# Shaping a nanobody against CyaY

A tryptophan lies on a β-strand of CyaY, an iron-sulfur cluster assembly protein from Histophilus somni. What should a nanobody place around that broad ring? We explore this with modelled complexes, so every structure and binding outcome is a prediction, not a measurement.

Target: MNIAEYHQNIEQVWLQIEEQLEEQGCDVDCDTQGSVFTITFADRSQIVVNKQEPLLELWLASKAGGFHFAFKNNQWIAQDGKLFWQCLEQACLAHGEQVSFS

Starting nanobody: QVQLQESGGGLVQAGGSLRLSCATSTHLSNINAMAWFRQAPGKEREFVAVLALVVDGADYANSVKNRFTISRDNAKNTVYLQMNSLKPEDTAVYYCAAKRKPGFSPLEGDYDNWGQGTQVTVSS

The two are predicted to dock like this:
Amino acid sequence: MNIAEYHQNIEQVWLQIEEQLEEQGCDVDCDTQGSVFTITFADRSQIVVNKQEPLLELWLASKAGGFHFAFKNNQWIAQDGKLFWQCLEQACLAHGEQVSFS
Amino acid sequence: QVQLQESGGGLVQAGGSLRLSCATSTHLSNINAMAWFRQAPGKEREFVAVLALVVDGADYANSVKNRFTISRDNAKNTVYLQMNSLKPEDTAVYYCAAKRKPGFSPLEGDYDNWGQGTQVTVSS
């Protein structure tokens, strides 16, 4: 995956996150500042999703911990086999919002 | 200008433990991420661990995962690296670094402020 493809894939991740949180009526604010996408919940807690362009990775942090994912087989996948979308769903649920990205 | 001071390094036998401390000159609420890097003799500096302070989420290099734990104490404006099950290959100078811009990162180039380092030596 080259740098242009990486950014295209990340743009689709941002769009999917915003679309599903909005469509499913989640009480959140989304914000993008450079390489950082932040989801802020009603209790002011946050999830942070980070580009890591030199590594071609996607990084996720929440109160449940940190994860990093590479793009393999058309999926964002961690070394232990966890999928980005599953980790994000679980993080959102821990913050009080039930949402499906799949 | 955030100033960082590492402490807690030393000589330890393989299988032992050490806790490193990184005291900051500012409240941790002014910092988005704190990280530990290390440099062994003749090698480039490498990522060890990062704590995303805004969300209190931690991530680790694969070589230290499940052995090292990064944590913080807001009252002391200090970040820690608990190192367990130490191996000779963990021998290095350990540096803490602070990132004031949003996000968290394993890339040393993303960090604004650095400590002077503390030596950890693990004997076989």

Numbering is sequential along each chain, with no antibody scheme. The tryptophan is the target's Trp59, approached by the binder's CDR2 and CDR3 loops. Each step edits binder residues and is compared with the working design, the best so far.

## Step 1: Gly57Leu/Phe104Leu

Gly57 grazes the target's Ser62 and Gly65. Phe104 lies against target Val48, Asn50 and Trp59 through Ala61, its backbone hydrogen-bonded to Asn50 and Gln52. Do two leucines strengthen the predicted hold?

No, it weakens greatly. The model finds no reliable placement, and either edit could be responsible.

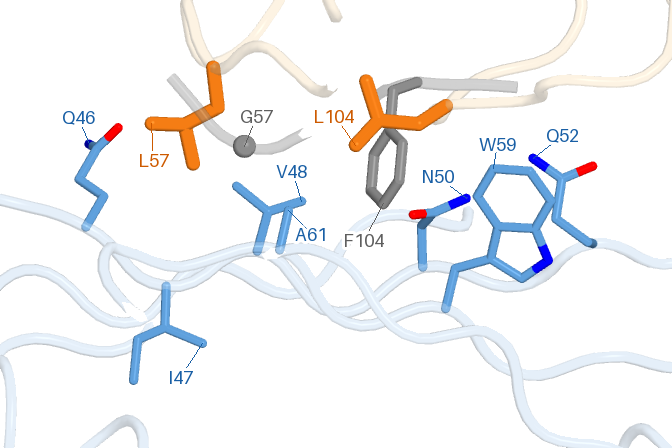
Gly57Leu/Phe104Leu near target Val48, Trp59 and Ala61, with old side chains gray, new ones orange and target residues blue. Each close-up shows one of several predicted models, with close polar atoms joined by dashes; the text follows the consensus of the predictions, so the two can differ.

## Step 2: Phe104Leu/Leu107Tyr

Assume Phe104 again gives up its ring beside target Trp59, while Leu107, resting on the target's helical Pro54 and Leu55, becomes tyrosine. Is binding predicted to drop?

Yes, steeply, with no dependable pose. Leu104 is common to both setbacks, but its partners cloud the blame.

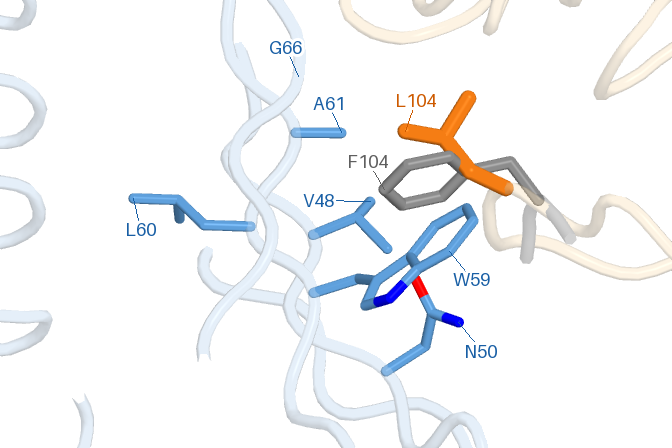
Phe104Leu beside target Val48, Asn50 and Trp59.

## Step 3: Ala52Val

Ala52 in CDR2 only just reaches the target's Ala61. How would you characterise the effect of valine?

Predicted binding improves, and Val52 joins the working design. It sits against target Ala61, binder Val55 gains target Ile47, and binder Leu107 loses target Leu55. The extra methyl groups probably fill a small nonpolar gap.

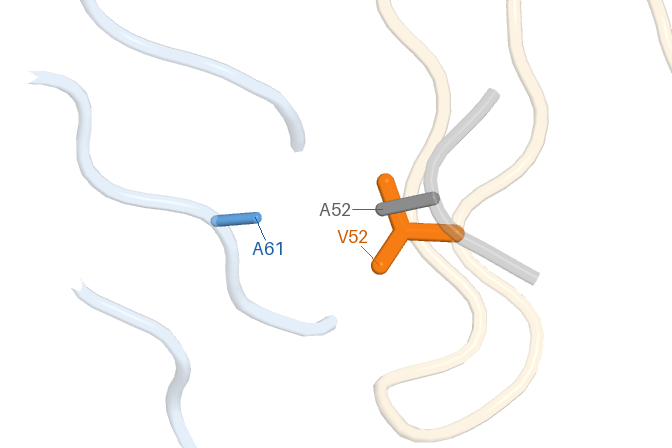
Ala52Val beside target Ala61.

## Step 4: Gly57Ser

Gly57 now skims the target's Ser62, Lys63 and Gly65. Could serine boost the predicted affinity?

No, it likely falls a long way, and the pose becomes uncertain. If even serine is disruptive, the loop may need glycine's compactness or backbone freedom, which would also fit step 1.

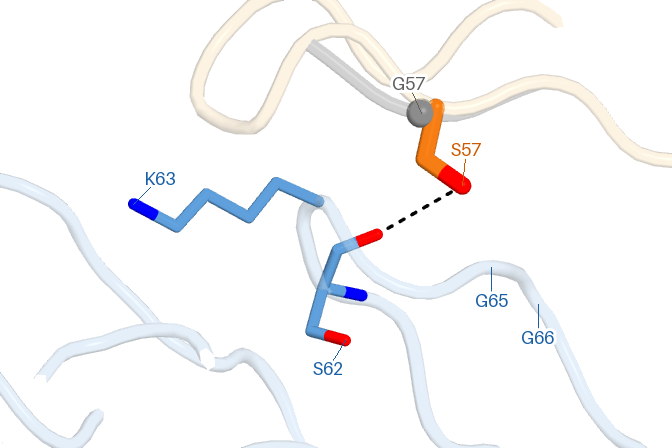
Gly57Ser near target Ser62, Lys63 and Gly65.

## Step 5: Ser105Leu

Ser105 in CDR3 brushes the target's Gln52. Does leucine tighten the modelled grip?

No, it becomes far weaker, with no trustworthy pose. So light a contact explains little, though a bulky side chain may unsettle the loop.

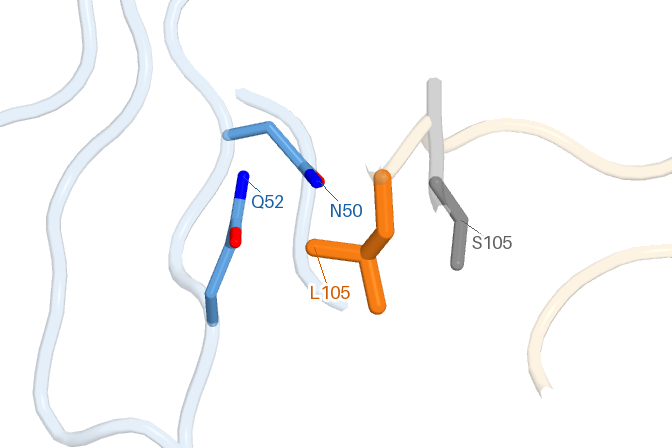
Ser105Leu near target Asn50 and Gln52.

## Step 6: Gly57Pro/Phe104Leu

Suppose proline replaces Gly57, beside target Ser62 and Gly65, and leucine replaces Phe104, against target Trp59 and Ala61. Should we expect a drop?

Yes, a large one is predicted, and the binder finds no settled position. Proline restricts the backbone, so losing glycine might suffice to explain it.

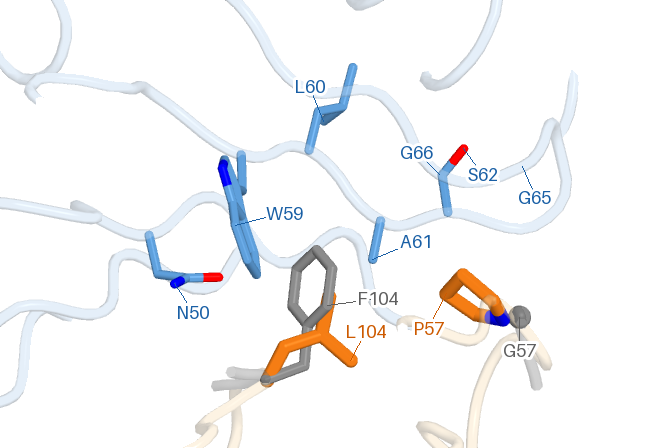
Gly57Pro/Phe104Leu near target Trp59, Ala61 and Gly65.

## Step 7: Val54Thr/Phe104Pro

Val54 lightly meets the target's Gln46 and Val48, while Phe104 covers target Trp59 and its neighbours. What do you expect of threonine and proline?

Better binding is predicted, and both carry forward. Thr54 has no lasting contact. Pro104 keeps the backbone bonds to target Asn50 and Gln52 but loses Leu60. Binder Phe47 and Asp59 pick up target Trp59, Asp59 adds target Phe67, and binder Val55 leaves target Ile47 and Val48. Proline may brace the loop, though neither edit is isolated.

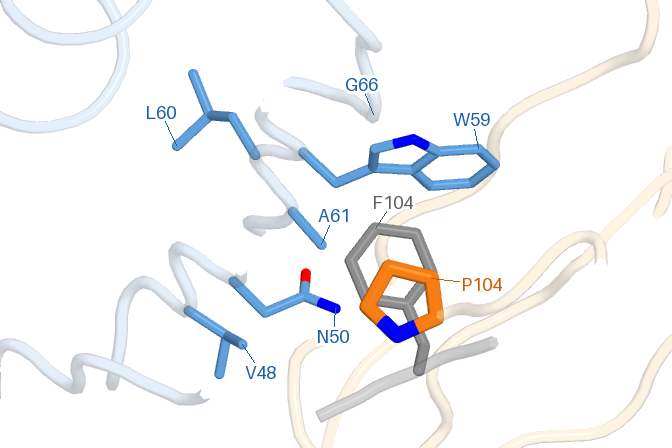
Phe104Pro among target Asn50, Trp59 and Ala61.

## Step 8: Asp56His/Asp59Tyr

Asp56 grazes the target's Ser62 and Lys63. Binder Asp59 lies along target Trp59 and Gly66 through His68, hydrogen-bonding to the histidine. Could two rings raise the predicted affinity?

No, it falls sharply, and no convincing pose emerges. Added bulk or lost negative charge could each contribute.

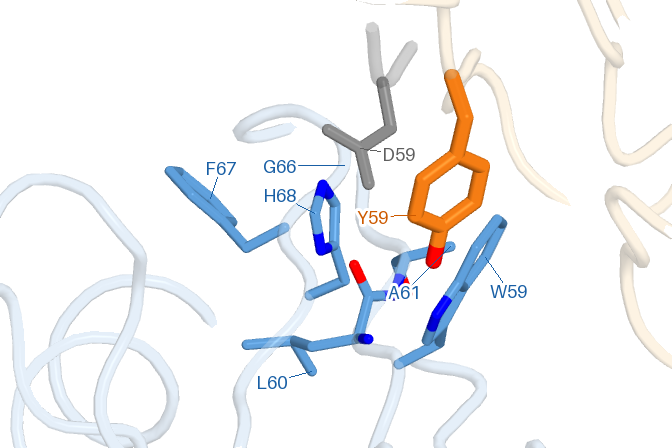
Asp59Tyr beside target Trp59, Phe67 and His68.

## Step 9: Asp56Thr/Pro104Lys

Asp56 sits at the edge of target Lys63, and Pro104 meets target Asn50, Trp59 and Ala61. Do threonine and lysine strengthen the predicted hold?

No, it is much weaker, without a reliable pose. Burying lysine's charge on a largely nonpolar patch is a plausible cost, though Thr56 may share the blame.

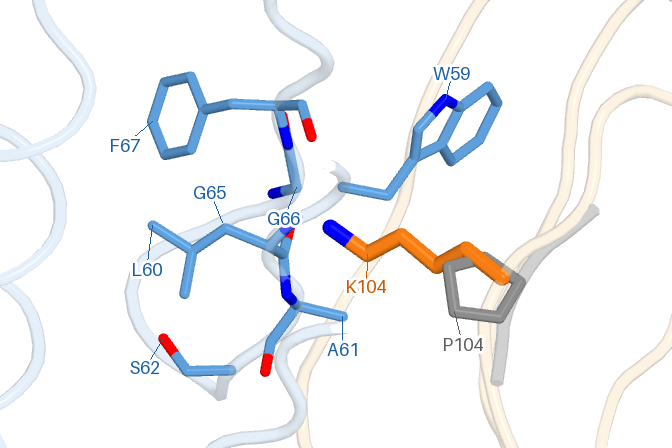
Pro104Lys laid onto the earlier design's pose, near target Trp59, Ala61 and Phe67.

## Step 10: Ser105Lys/Leu107Met

Ser105 skims the target's Gln52 and Trp59, while Leu107 rests on target Pro54 and Leu55. Assume lysine and methionine take over: is binding predicted to drop?

Yes, heavily, and the placement is uncertain. Methionine is a mild substitution, so step 5 makes the larger residue at binder position 105 the likelier cause.

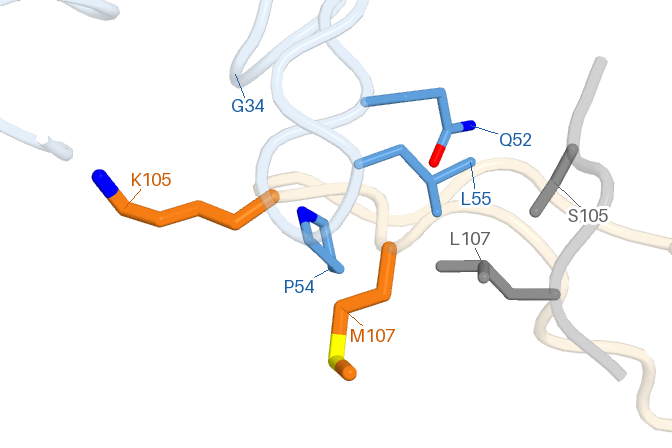
Ser105Lys/Leu107Met laid onto the earlier design's pose, near target Gln52, Pro54 and Leu55.

## Step 11: Asp59Tyr

Binder Asp59 touches the target's Trp59 and Phe67 and bonds to its His68. How would you describe the effect of tyrosine alone?

Predicted binding is badly impaired. Tyr59 hydrogen-bonds to the backbone of target Leu60 and Ala61 but leaves His68. Meanwhile binder Phe47 loses target Trp59, binder Asn62 loses target Gln79, and binder Pro104 loses target Ala61. The ring seems to win its contacts by displacing its neighbours.

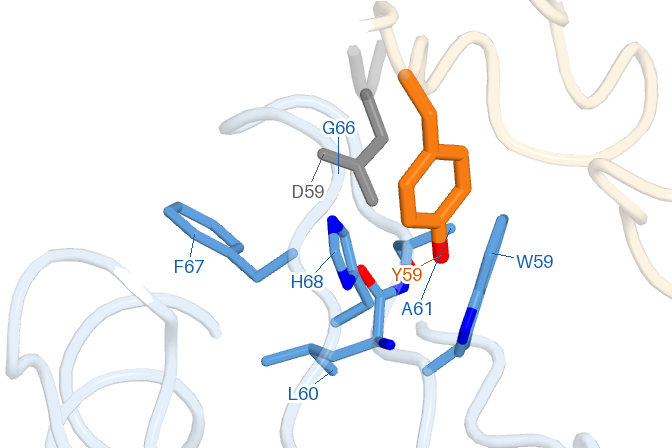
Asp59Tyr among target Trp59, Leu60, Ala61 and His68.

## Step 12: Val52Trp/Pro106Tyr

Val52 meets the target's Ala61, and Pro106 nestles against target Gln52, Leu55 and Trp59. Could two aromatics boost binding?

No, a severe loss is predicted, with no stable placement. Either ring may overfill a space suited to a compact residue.

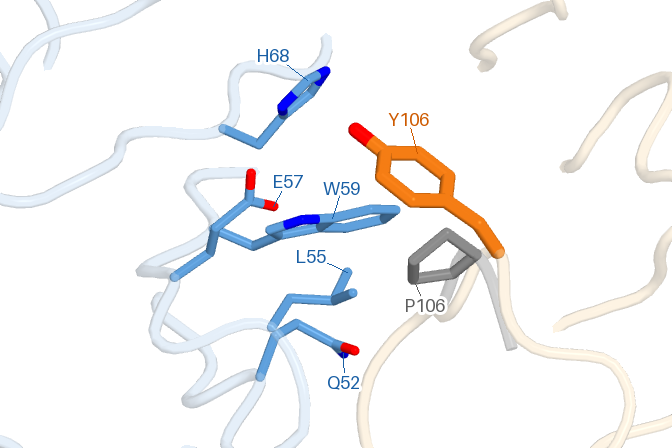
Pro106Tyr near target Gln52, Leu55 and Trp59.

## Step 13: Val52Pro/Asp59Arg

Val52 touches target Ala61, and binder Asp59 bonds to target His68. Do proline and arginine improve the modelled grip?

No, it worsens greatly, and the pose is unresolved. Proline may distort the start of CDR2, or arginine may crowd the site as tyrosine seems to.

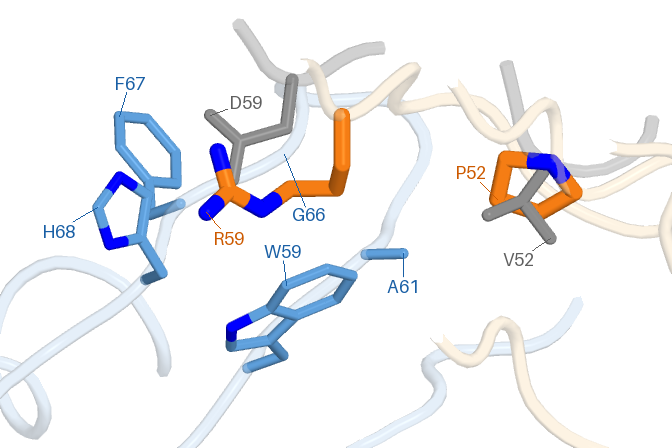
Val52Pro/Asp59Arg near target Trp59, Ala61 and His68.

## Step 14: Pro102Ile/Gly103Thr

Pro102 leans on the target's Val36, and Gly103 brushes target Val48 and Asn50. Assume both become β-branched residues: is binding predicted to fall?

Yes, a long way, with no credible pose. Proline and glycine often shape turns, and this pair may position the backbone of binder residue 104.

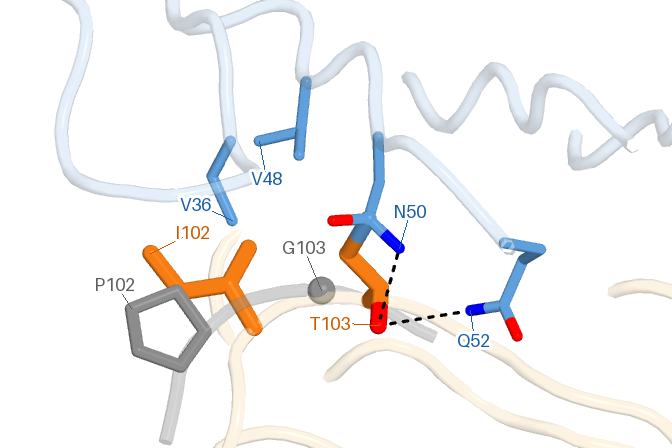
Pro102Ile/Gly103Thr near target Val36, Val48 and Asn50.

## Step 15: Ala58Gly/Leu107Ala

Ala58 shares a backbone hydrogen bond with the target's Gly66, and Leu107 covers target Pro54 and Leu55. What follows from trimming both?

Predicted binding suffers greatly. Gly58 keeps the bond, but Ala107 makes no steady contact. Lost hydrophobic cover is the visible cost, though glycine could also loosen CDR2.

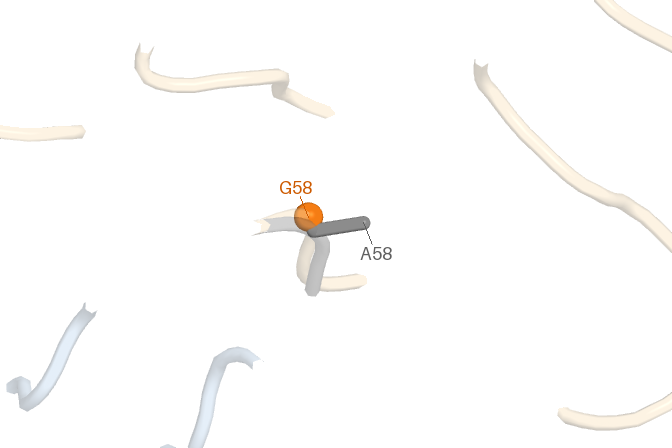
Ala58Gly, with no target residue close enough to draw.

## Step 16: Asp59Val/Pro104Ile

Binder Asp59 bonds to target His68 beside Trp59, and Pro104 meets target Asn50, Trp59 and Ala61. Could valine and isoleucine boost affinity?

Yes, a large gain is predicted, and both enter the working design. Val59 keeps the aspartate's packing without its hydrogen bond, while binder Tyr60 now bonds through its backbone to target His68. Ile104 adds target Val48 and Leu60 and retains the backbone bonds, although binder Pro102 leaves target Val36. Branched hydrocarbons probably suit the surface around the tryptophan, but the credit cannot be divided.

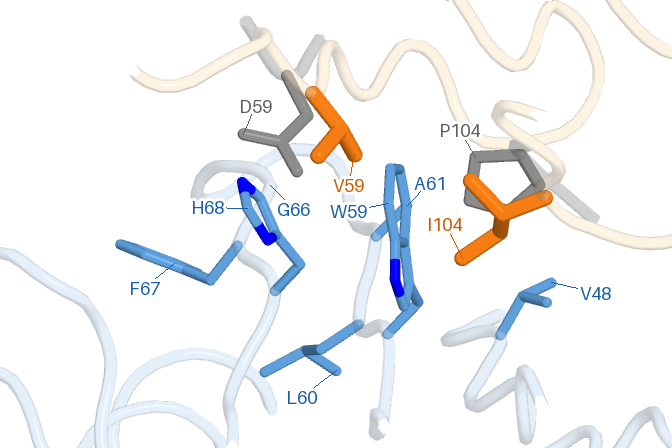
Asp59Val/Pro104Ile among target Val48, Trp59, Phe67 and His68.

## Step 17: Asp56Glu

Asp56 only skims the target's Ser62 and Lys63. Does a longer acid strengthen the predicted hold?

No, it weakens, so aspartate stays. Glu56 makes the same faint contacts, which leaves the loss unexplained.

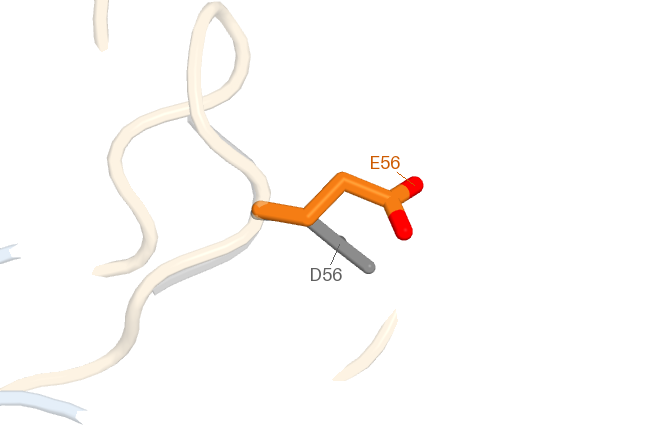
Asp56Glu, with no target residue near enough to draw.

## What this target wants

The best design comes from step 16 and carries Ala52Val/Val54Thr/Asp59Val/Phe104Ile. Its modelled interface is confident, and it is predicted to bind far better than the start.

Final nanobody: QVQLQESGGGLVQAGGSLRLSCATSTHLSNINAMAWFRQAPGKEREFVAVLVLTVDGAVYANSVKNRFTISRDNAKNTVYLQMNSLKPEDTAVYYCAAKRKPGISPLEGDYDNWGQGTQVTVSS

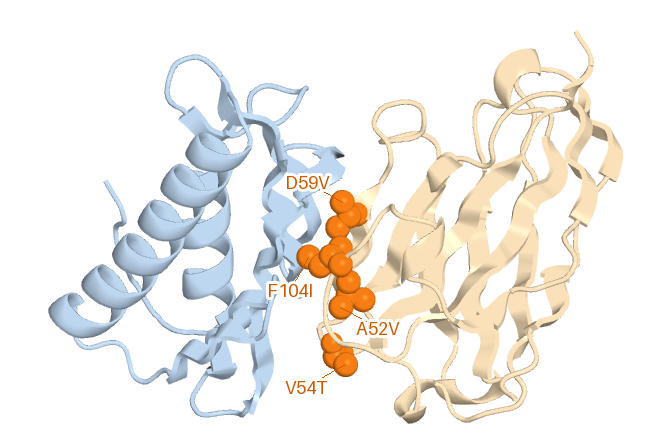
The final complex, with the target pale blue, the binder pale orange and side chains that differ from the start as orange spheres.

The predictions favor a snug nonpolar surround for target Trp59, supplied by binder Phe47, Val59, Ile104 and Pro106. Binder Val52 and Val55 cover target Ala61, and binder Leu107 reaches target Pro54.

Backbone hydrogen bonds appear to hold this arrangement in register: binder Val55, Ala58 and Tyr60 bond to target Lys63, Gly66 and His68 respectively, and binder Ile104 to target Asn50 and Gln52. At the rim, binder Asn62 bonds to target His68 and Gln79, and binder Lys65 forms a salt bridge with target Asp80.

In the binder, the predictions favor keeping Gly57, Ser105 and Asp56, light as their contacts are, and avoiding tyrosine at position 59. More tentatively, since these edits came in pairs, they favor preserving Pro102, Gly103 and Leu107, and avoiding large rings at 52 and 106, arginine at 59, and leucine or lysine at 104.